# Designing a minibinder against a cyanobacterial chromosome segregation ATPase

The binder covers an exposed β-strand edge and the neighbouring loops on a chromosome segregation ATPase from Cyanophyceae. This surface offers backbone hydrogen bonds, aromatic and aliphatic side chains, and a pair of glutamates.

Target sequence: MLYLAQVHKNEFLDQYQLRLLARQETDQLWAMIPEEAFILLGKGKTISEGLLVLVELSATGEIAKLEEASNWVMNLVQAYLTTGITPELLQQEAERAEQWRQSLTLQNQDLARRSLELEARREQIQALEESLKRERNGNHKDEAADS

Starting minibinder, 94 residues: GEPLTIRAEAEVRDGDRESPAELTIDYDPDDDDTYRVTARARDLETGEESAYRGRVPRVAPDAFSVHSEDDGRRLFLGLVPNDDGTYTVYATIR

The predicted pose of the binder on its target:
Amino acid sequence: MLYLAQVHKNEFLDQYQLRLLARQETDQLWAMIPEEAFILLGKGKTISEGLLVLVELSATGEIAKLEEASNWVMNLVQAYLTTGITPELLQQEAERAEQWRQSLTLQNQDLARRSLELEARREQIQALEESLKRERNGNHKDEAADS
Amino acid sequence: GEPLTIRAEAEVRDGDRESPAELTIDYDPDDDDTYRVTARARDLETGEESAYRGRVPRVAPDAFSVHSEDDGRRLFLGLVPNDDGTYTVYATIR
Repeated sequence: MLYLAQVHKNEFLDQYQLRLLARQETDQLWAMIPEEAFILLGKGKTISEGLLVLVELSATGEIAKLEEASNWVMNLVQAYLTTGITPELLQQEAERAEQWRQSLTLQNQDLARRSLELEARREQIQALEESLKRERNGNHKDEAADS
Repeated sequence: GEPLTIRAEAEVRDGDRESPAELTIDYDPDDDDTYRVTARARDLETGEESAYRGRVPRVAPDAFSVHSEDDGRRLFLGLVPNDDGTYTVYATIR
């Protein structure tokens, strides 16, 4: 499991240790480690105090891989921090999309109302046309019967 | 994980002062990735007792800090296993 850690020197143990800062839970999700906890590097290791590192630990806490985190940080900056996209921006855009959706819902309701009104008016006009057609045909029938 | 208790005598460092103490360190599973740790210290010269608590990642059981609820002080513990199954414990109050 991959961790982000910082190198500290423990003067009492006369060795360097890794302060665990965060753990990778999935490819895209990290969790902070608020507890103050350390992986001991053992005597004889020389490493810059304060250095940020990525460390891969086994389930028993053994170090499988240890490397400086500078490239990883730069990759995070490039991938996530050059776009201007923030959680706040995403929330704002979601709110704007919801407002637009509500506006479209109201427009659709208004259009549906107007469509029903137009259909009712069309039926009224059609009924009047049929009434006038029967009245005209009745007049011709009356004239033919007289003639 | 199962509970684990480690008992040791150690010099507890507090600034420039060191005092011998009997330490009892209990690791109780908290979840899949953590232990709940209780460290009890009894000063062998005064008899004074102290208790410290904290949560500790299971991958880092040998070096960590716990805190006292009574005065907010923190205790750093470093545990180094010996060949005979006992532990040499380094303890520093901050």

At the start, binder Ala63 and Ser65 pair backbone to backbone with target Phe38 and Glu36. Binder Arg55 and Arg74 form salt bridges to target Glu35 and Glu36, and binder Val59 rests on target Tyr3 and Leu57. The binder's sheet also meets a target loop carrying Phe12 and Leu13.

All structures and effects here come from computational prediction, and none is measured in a laboratory. Each variant is built on the baseline, the best design so far, and compared with it.

## The sheet face and the paired strand

The first variant is S50F/P61I/G78A. Binder Ser50 in strand 4, Pro61 in a loop and Gly78 in strand 6 all lack steady target contact. Predicted binding is greatly improved, and all three swaps enter the baseline. Ala78 grazes target Leu13, while Phe50 and Ile61 make no lasting contact. Elsewhere, binder Asp33 gains contact with target Arg23, and binder Val59 with target Gly61. Replacing a strand glycine and a loop proline may help the fold settle, but no single swap can be credited.

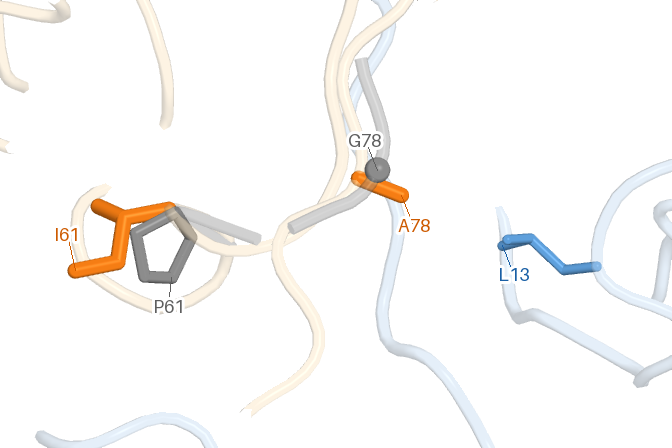
G78A and P61I are shown with target Leu13, with old side chains in gray, new ones in orange and target residues in blue. Dashes in these pictures mark polar contacts in a single prediction; the discussion ignores those that don't recur across predictions.

In R13W/A63M/V80A, binder Arg13 starts against target Phe12, Ala63 against target Phe38 and Leu40, and Val80 just within reach of that leucine. Predicted binding is sharply reduced, and the binder has no reliable placement. Methionine may be too long to fit where the strands pair, although either other swap could be responsible.

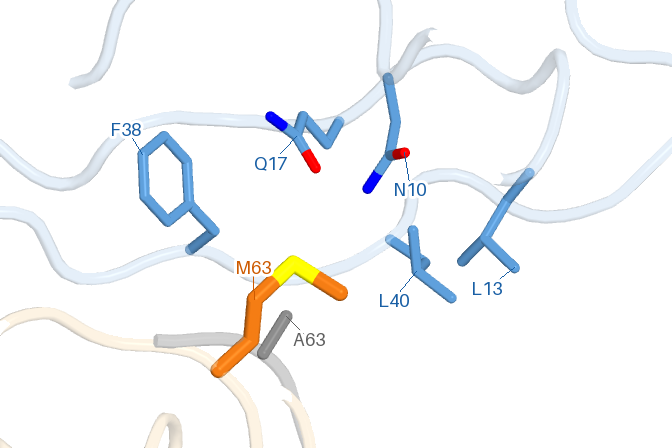
A63M is shown with target Leu13, Gln17, Phe38 and Leu40.

V59T/F64H changes the binder's loop valine, which sits on target Tyr3, Leu57 and Gly61, and a strand 5 phenylalanine touching target Ala37. The result is a large reduction in predicted binding, with no dependable docking geometry. Threonine keeps the shape of valine but brings a hydroxyl to a largely nonpolar patch, so added polarity, here or at His64, is a plausible cause.

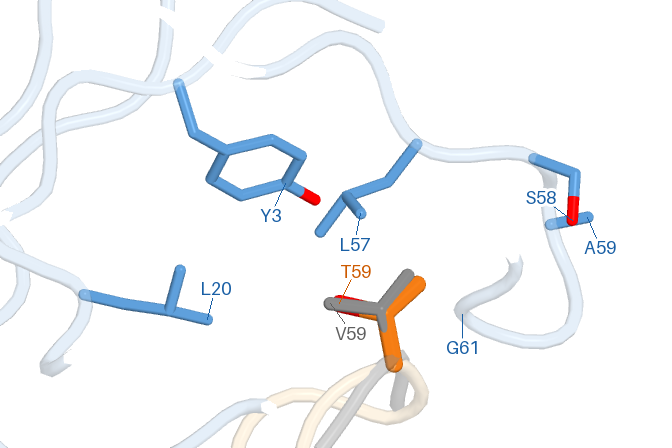
V59T is overlaid on the earlier pose, near target Tyr3, Leu57 and Gly61.

R55T/A60I/S65N runs along the target strand, where binder Arg55 bridges to Glu35, Ala60 touches Ala37 and Ser65 hydrogen-bonds to Glu36. Predicted binding is much reduced. The complex is too uncertain to assign new contacts. Threonine cannot keep the salt bridge, and isoleucine may crowd a space that suits alanine.

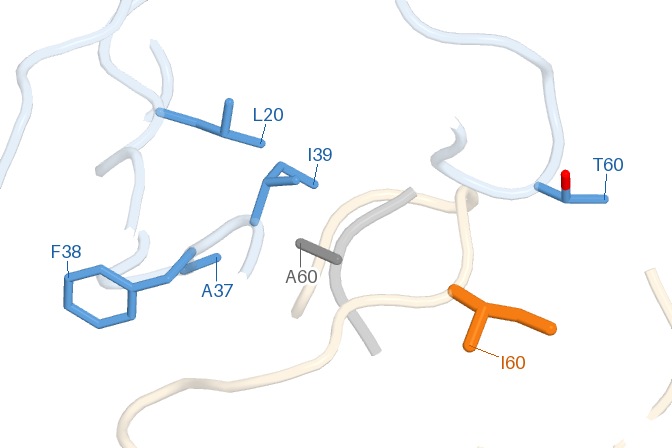
A60I is overlaid on the earlier pose, near target Leu20, Ala37 and Ile39.

A91R/R94Y alters binder strand 7, where Ala91 brushes target Phe12 and Arg94 forms a salt bridge with target Glu36. This pair strongly reduces predicted binding. The binder adopts a different pose, with Tyr94 hydrogen-bonded to target Glu123 and lying against Gln126 and Ala127, while Arg91 finds no steady partner. Losing the charge pair may weaken the original arrangement, and the new contacts apparently do not compensate.

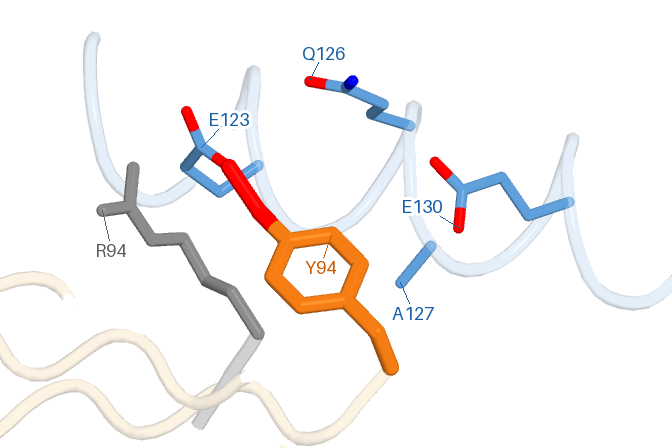
R94Y is shown with target Glu123, Gln126 and Ala127, with the old binder laid onto the new pose.

## Around target Ala37 and Phe12

P57L/S65A replaces binder Pro57, which lies on target Ala37, and Ser65, which holds target Glu36 through backbone pairing and a further hydrogen bond. Predicted binding is improved, and both swaps are carried forward. Binder Leu57 reaches target Ile33 as well as Ala37, and Ala65 keeps the backbone bond, so the serine hydroxyl appears dispensable. Binder Arg74 now also packs against target Glu36, while binder Asp33 and Phe64 lose their contacts with target Arg23 and Ala37, respectively. Wider nonpolar coverage may explain the gain, though the swaps are not tested apart.

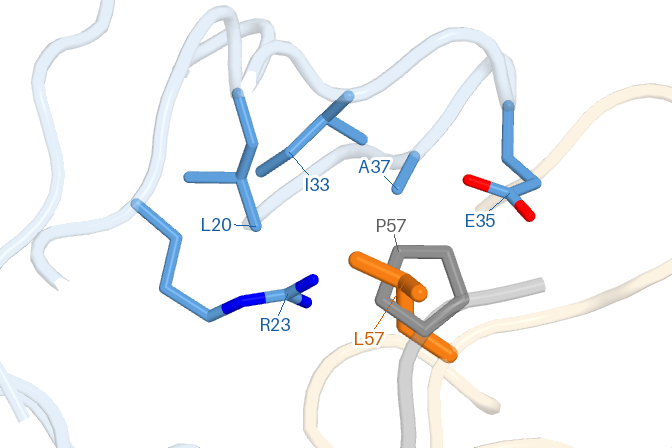
P57L is shown with target Arg23, Ile33 and Ala37.

L57D/T92Q changes that new leucine, on target Ile33 and Ala37, together with binder Thr92, which only skims target Phe12. Here predicted binding is reduced by a wide margin. Asp57 hydrogen-bonds to target Tyr3 and forms a salt bridge with target Arg23, and binder Gln92 and Phe76 both settle against Phe12. The new polar bonds probably fail to repay the lost hydrophobic packing and the cost of stripping water from a carboxylate.

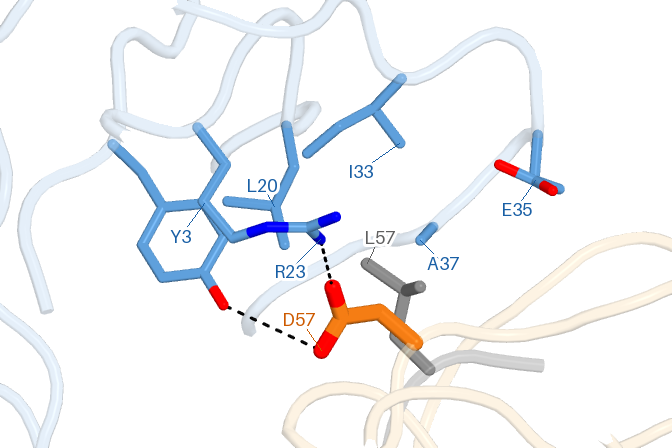
L57D is shown with target Tyr3, Arg23, Ile33 and Ala37.

V66I/T92R pairs a swap at binder Val66, a strand 5 residue without steady target contact, with another at Thr92, on the fringe of target Phe12. The variant improves predicted binding and becomes the baseline. Arg92 and binder Phe76 now lie against Phe12, while Ile66 stays out of the interface. The long arginine side chain can cover an aromatic ring, which may help, although isoleucine could also contribute by steadying its strand.

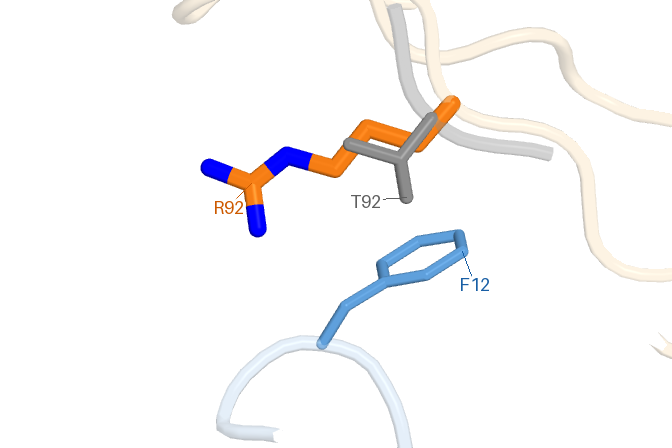
T92R is shown beside target Phe12.

D62R/D71S/F76V changes two binder loop aspartates with no stable target partners, plus Phe76, which spans target Phe12, Leu13 and Phe38. Predicted binding is reduced. Val76 reaches only Phe12, and binder Arg13 loses its contact with that ring. The smaller side chain likely leaves the hydrophobic cluster underfilled, though the altered loop charges may matter too.

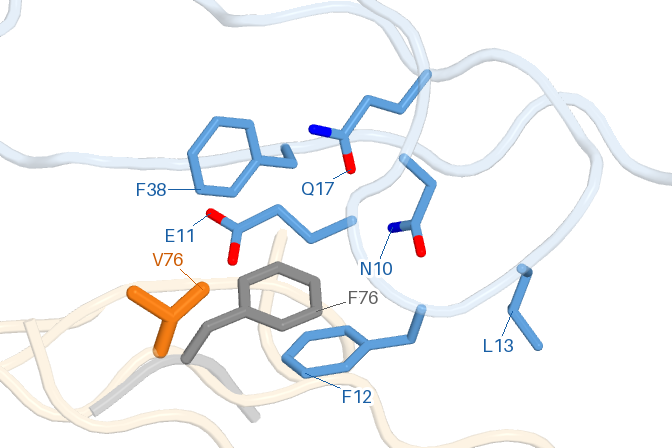
F76V is shown with target Phe12, Leu13 and Phe38.

## The binder loop after strand 4 and its surroundings

In L23V/D32P/R58M, binder Leu23 in strand 2 and Asp32 in a loop make no regular target contact, and Arg58 lightly touches target Ala59. Predicted binding is heavily reduced, and no trustworthy pose emerges. The interface contacts do not explain this, and an effect on the binder's own fold is possible.

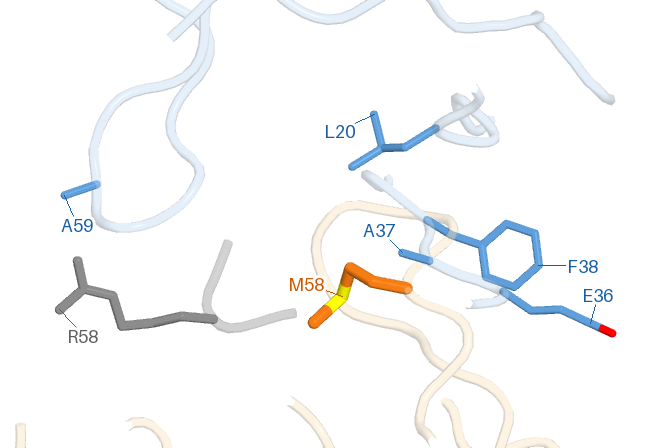
R58M is overlaid on the earlier pose, near target Ala37 and Ala59.

L57V/A60N/R74Q involves three contacting binder residues: Leu57 on target Ile33 and Ala37, Ala60 on Ala37, and Arg74 in its salt bridge with target Glu36. Together the swaps greatly reduce predicted binding and leave the binder's position unresolved. Valine has less reach, asparagine brings a polar group to a nonpolar contact, and glutamine lacks the positive charge. Any of these could contribute.

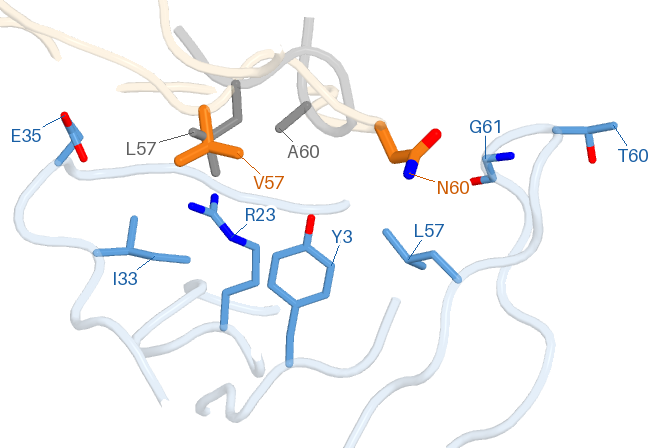
L57V and A60N are shown with target Tyr3, Ile33 and Glu35.

R58M/F76V combines two earlier swaps, at binder Arg58 on the edge of target Ala59 and at Phe76 among target Phe12, Leu13 and Phe38. A steep reduction in predicted binding follows, without a credible bound arrangement. The loss exceeds that of the other F76V variant, which suggests a cost from Met58, but the accompanying swaps also differ.

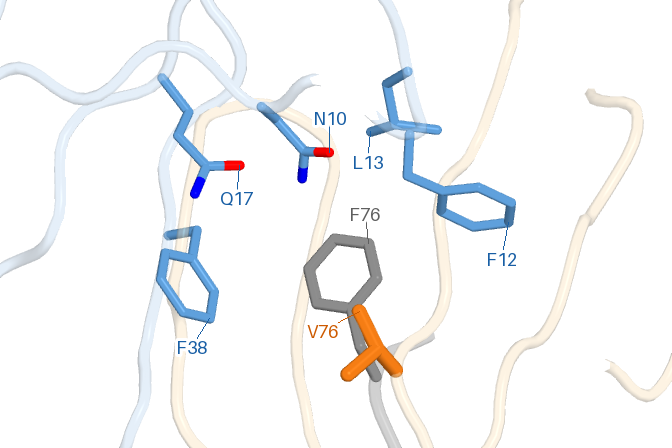
F76V is overlaid on the earlier pose, near target Phe12, Leu13 and Phe38.

## The strand edge and its hydrophobic flanks

In F64N/A65P/Y90H, binder Phe64 begins in marginal contact with target Glu36 and Phe38, Ala65 pairs with the Glu36 backbone, and Tyr90 covers target Phe12 and Leu13. Predicted binding is severely reduced, and the docking becomes uncertain. Proline lacks an amide hydrogen and fits poorly within a strand, so disrupted pairing is a reasonable guess. The loss of two large aromatic side chains may add to it.

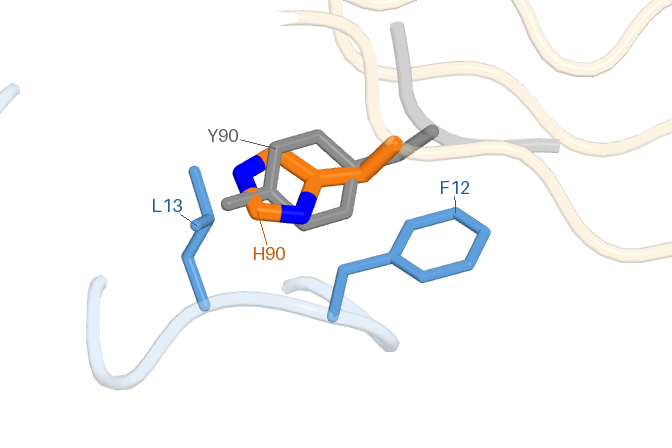
Y90H is shown with target Phe12 and Leu13.

R13G/V59F/A63W removes the binder side chain at position 13, which leans on target Phe12. It also enlarges binder Val59, on target Tyr3, Leu57 and Gly61, and Ala63, on target Phe38 and Leu40. Predicted binding is far below the baseline, with no well-defined complex. Both larger residues tried at position 63 accompany large losses, which is consistent with limited room, although neither is tested alone.

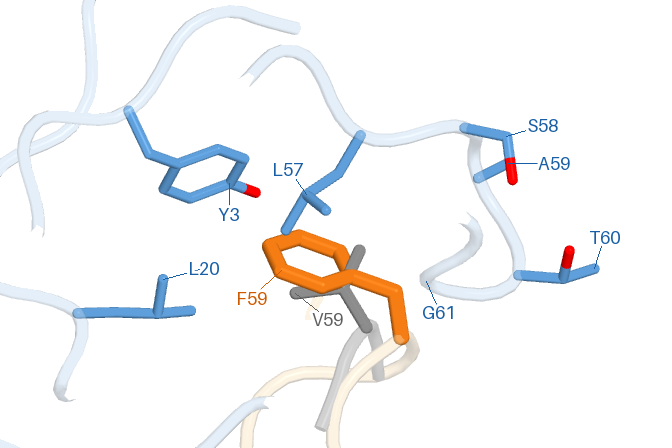
V59F is overlaid on the earlier pose, near target Tyr3, Leu57 and Gly61.

L23V/R58M revisits binder Leu23, which has no steady target contact, and Arg58, which just reaches target Ala59. Predicted binding is greatly reduced, and the binder cannot be placed reliably. D32P is therefore not needed for the earlier loss. Every variant containing R58M fares much worse, so the arginine may support the loop's shape or suit this acidic surface, but its faint contact offers no explanation and L23V may share the cost.

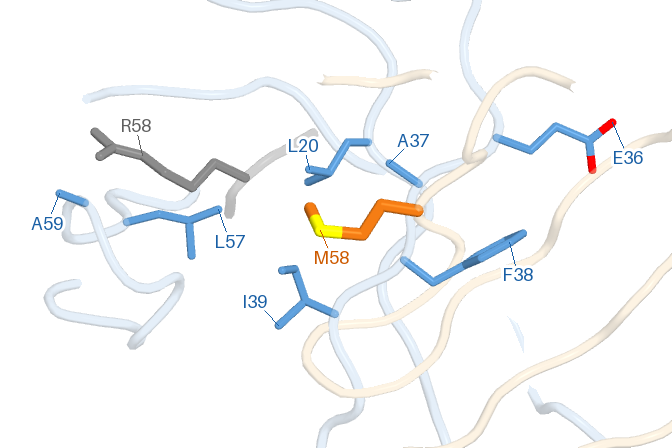
R58M is overlaid on the earlier pose, near target Glu36, Ala37 and Ala59.

L57N/Y90N puts asparagine in place of binder Leu57, on target Ile33 and Ala37, and Tyr90, on target Phe12 and Leu13. The reduction in predicted binding is large. Asn57 only grazes target Arg23, Ile33, Glu35 and Ala37, while Asn90 keeps both partners. Binder Asp33 gains a salt bridge to target Arg23, and binder Val59 loses target Gly61. As with aspartate, a short polar residue at position 57 seems a poor substitute for leucine, and Asn90 probably buries less surface than tyrosine.

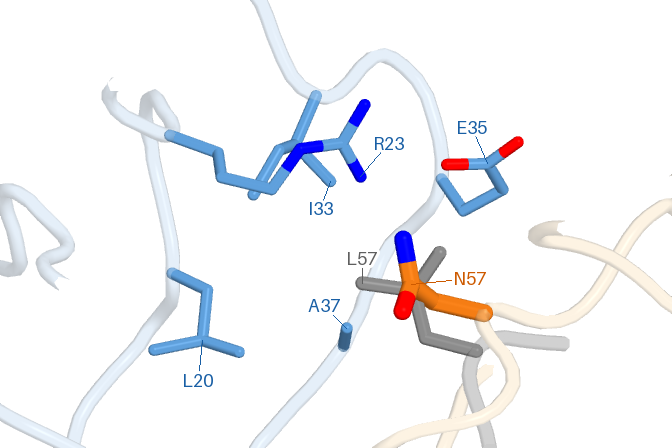
L57N is shown with target Arg23, Ile33, Glu35 and Ala37.

R55H/V59L/A60L changes binder Arg55, the partner of target Glu35, along with Val59 on target Tyr3, Leu57 and Gly61, and Ala60 on target Ala37. These swaps leave predicted binding much reduced, with no convincing pose. Histidine is mostly neutral and unlikely to sustain the salt bridge, and two leucines may overfill the space beneath the loop.

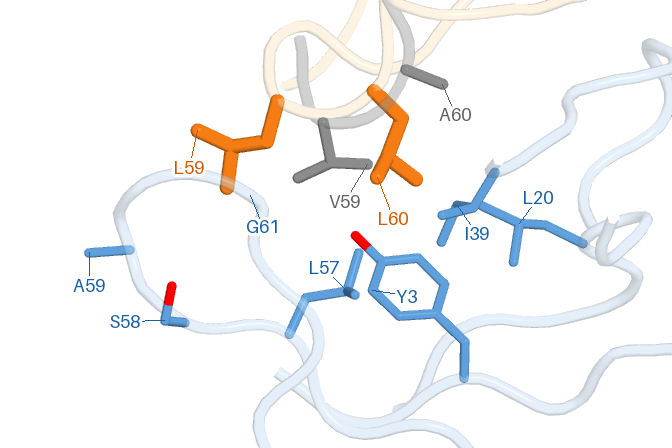
V59L and A60L are shown with target Tyr3, Leu20, Leu57 and Gly61.

## What the target wants from a binder

The best design carries S50F/P57L/P61I/S65A/V66I/G78A/T92R, and its predicted binding is greatly improved over the start, with a confidently modelled interface.

Final sequence: GEPLTIRAEAEVRDGDRESPAELTIDYDPDDDDTYRVTARARDLETGEEFAYRGRVLRVAIDAFAIHSEDDGRRLFLALVPNDDGTYTVYARIR

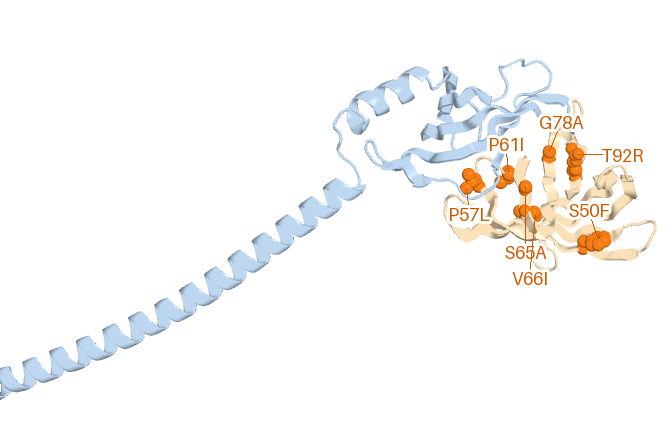
The whole final complex is shown with the target in pale blue, the binder in pale orange and side chains that differ from the start as orange spheres.

The predictions favor a binder strand that pairs with the backbone of target Glu36 and Phe38, with small residues such as alanine at binder positions 63 and 65. On one flank, they favor closely fitting nonpolar side chains: binder Leu57 over target Ile33 and Ala37, Ala60 on Ala37, and Val59 against target Tyr3, Leu57 and Gly61. On the other, the binder's aromatic Phe76 and Tyr90 cover target Phe12 and Leu13, joined by Ala78 on the leucine and by Arg13 and Arg92 on the phenylalanine. Binder Arg55 and Arg74 supply positive partners for target Glu35 and Glu36.

The predictions disfavor short polar residues at binder position 57, extra bulk at 59, 60 or 63, proline in the paired strand, a smaller residue at 76, and the loss of arginine at 55, 58 or 74. Every variant combines swaps, so these preferences are inferences. Across them, a new hydrogen bond or salt bridge does not appear to make up for lost hydrophobic fit.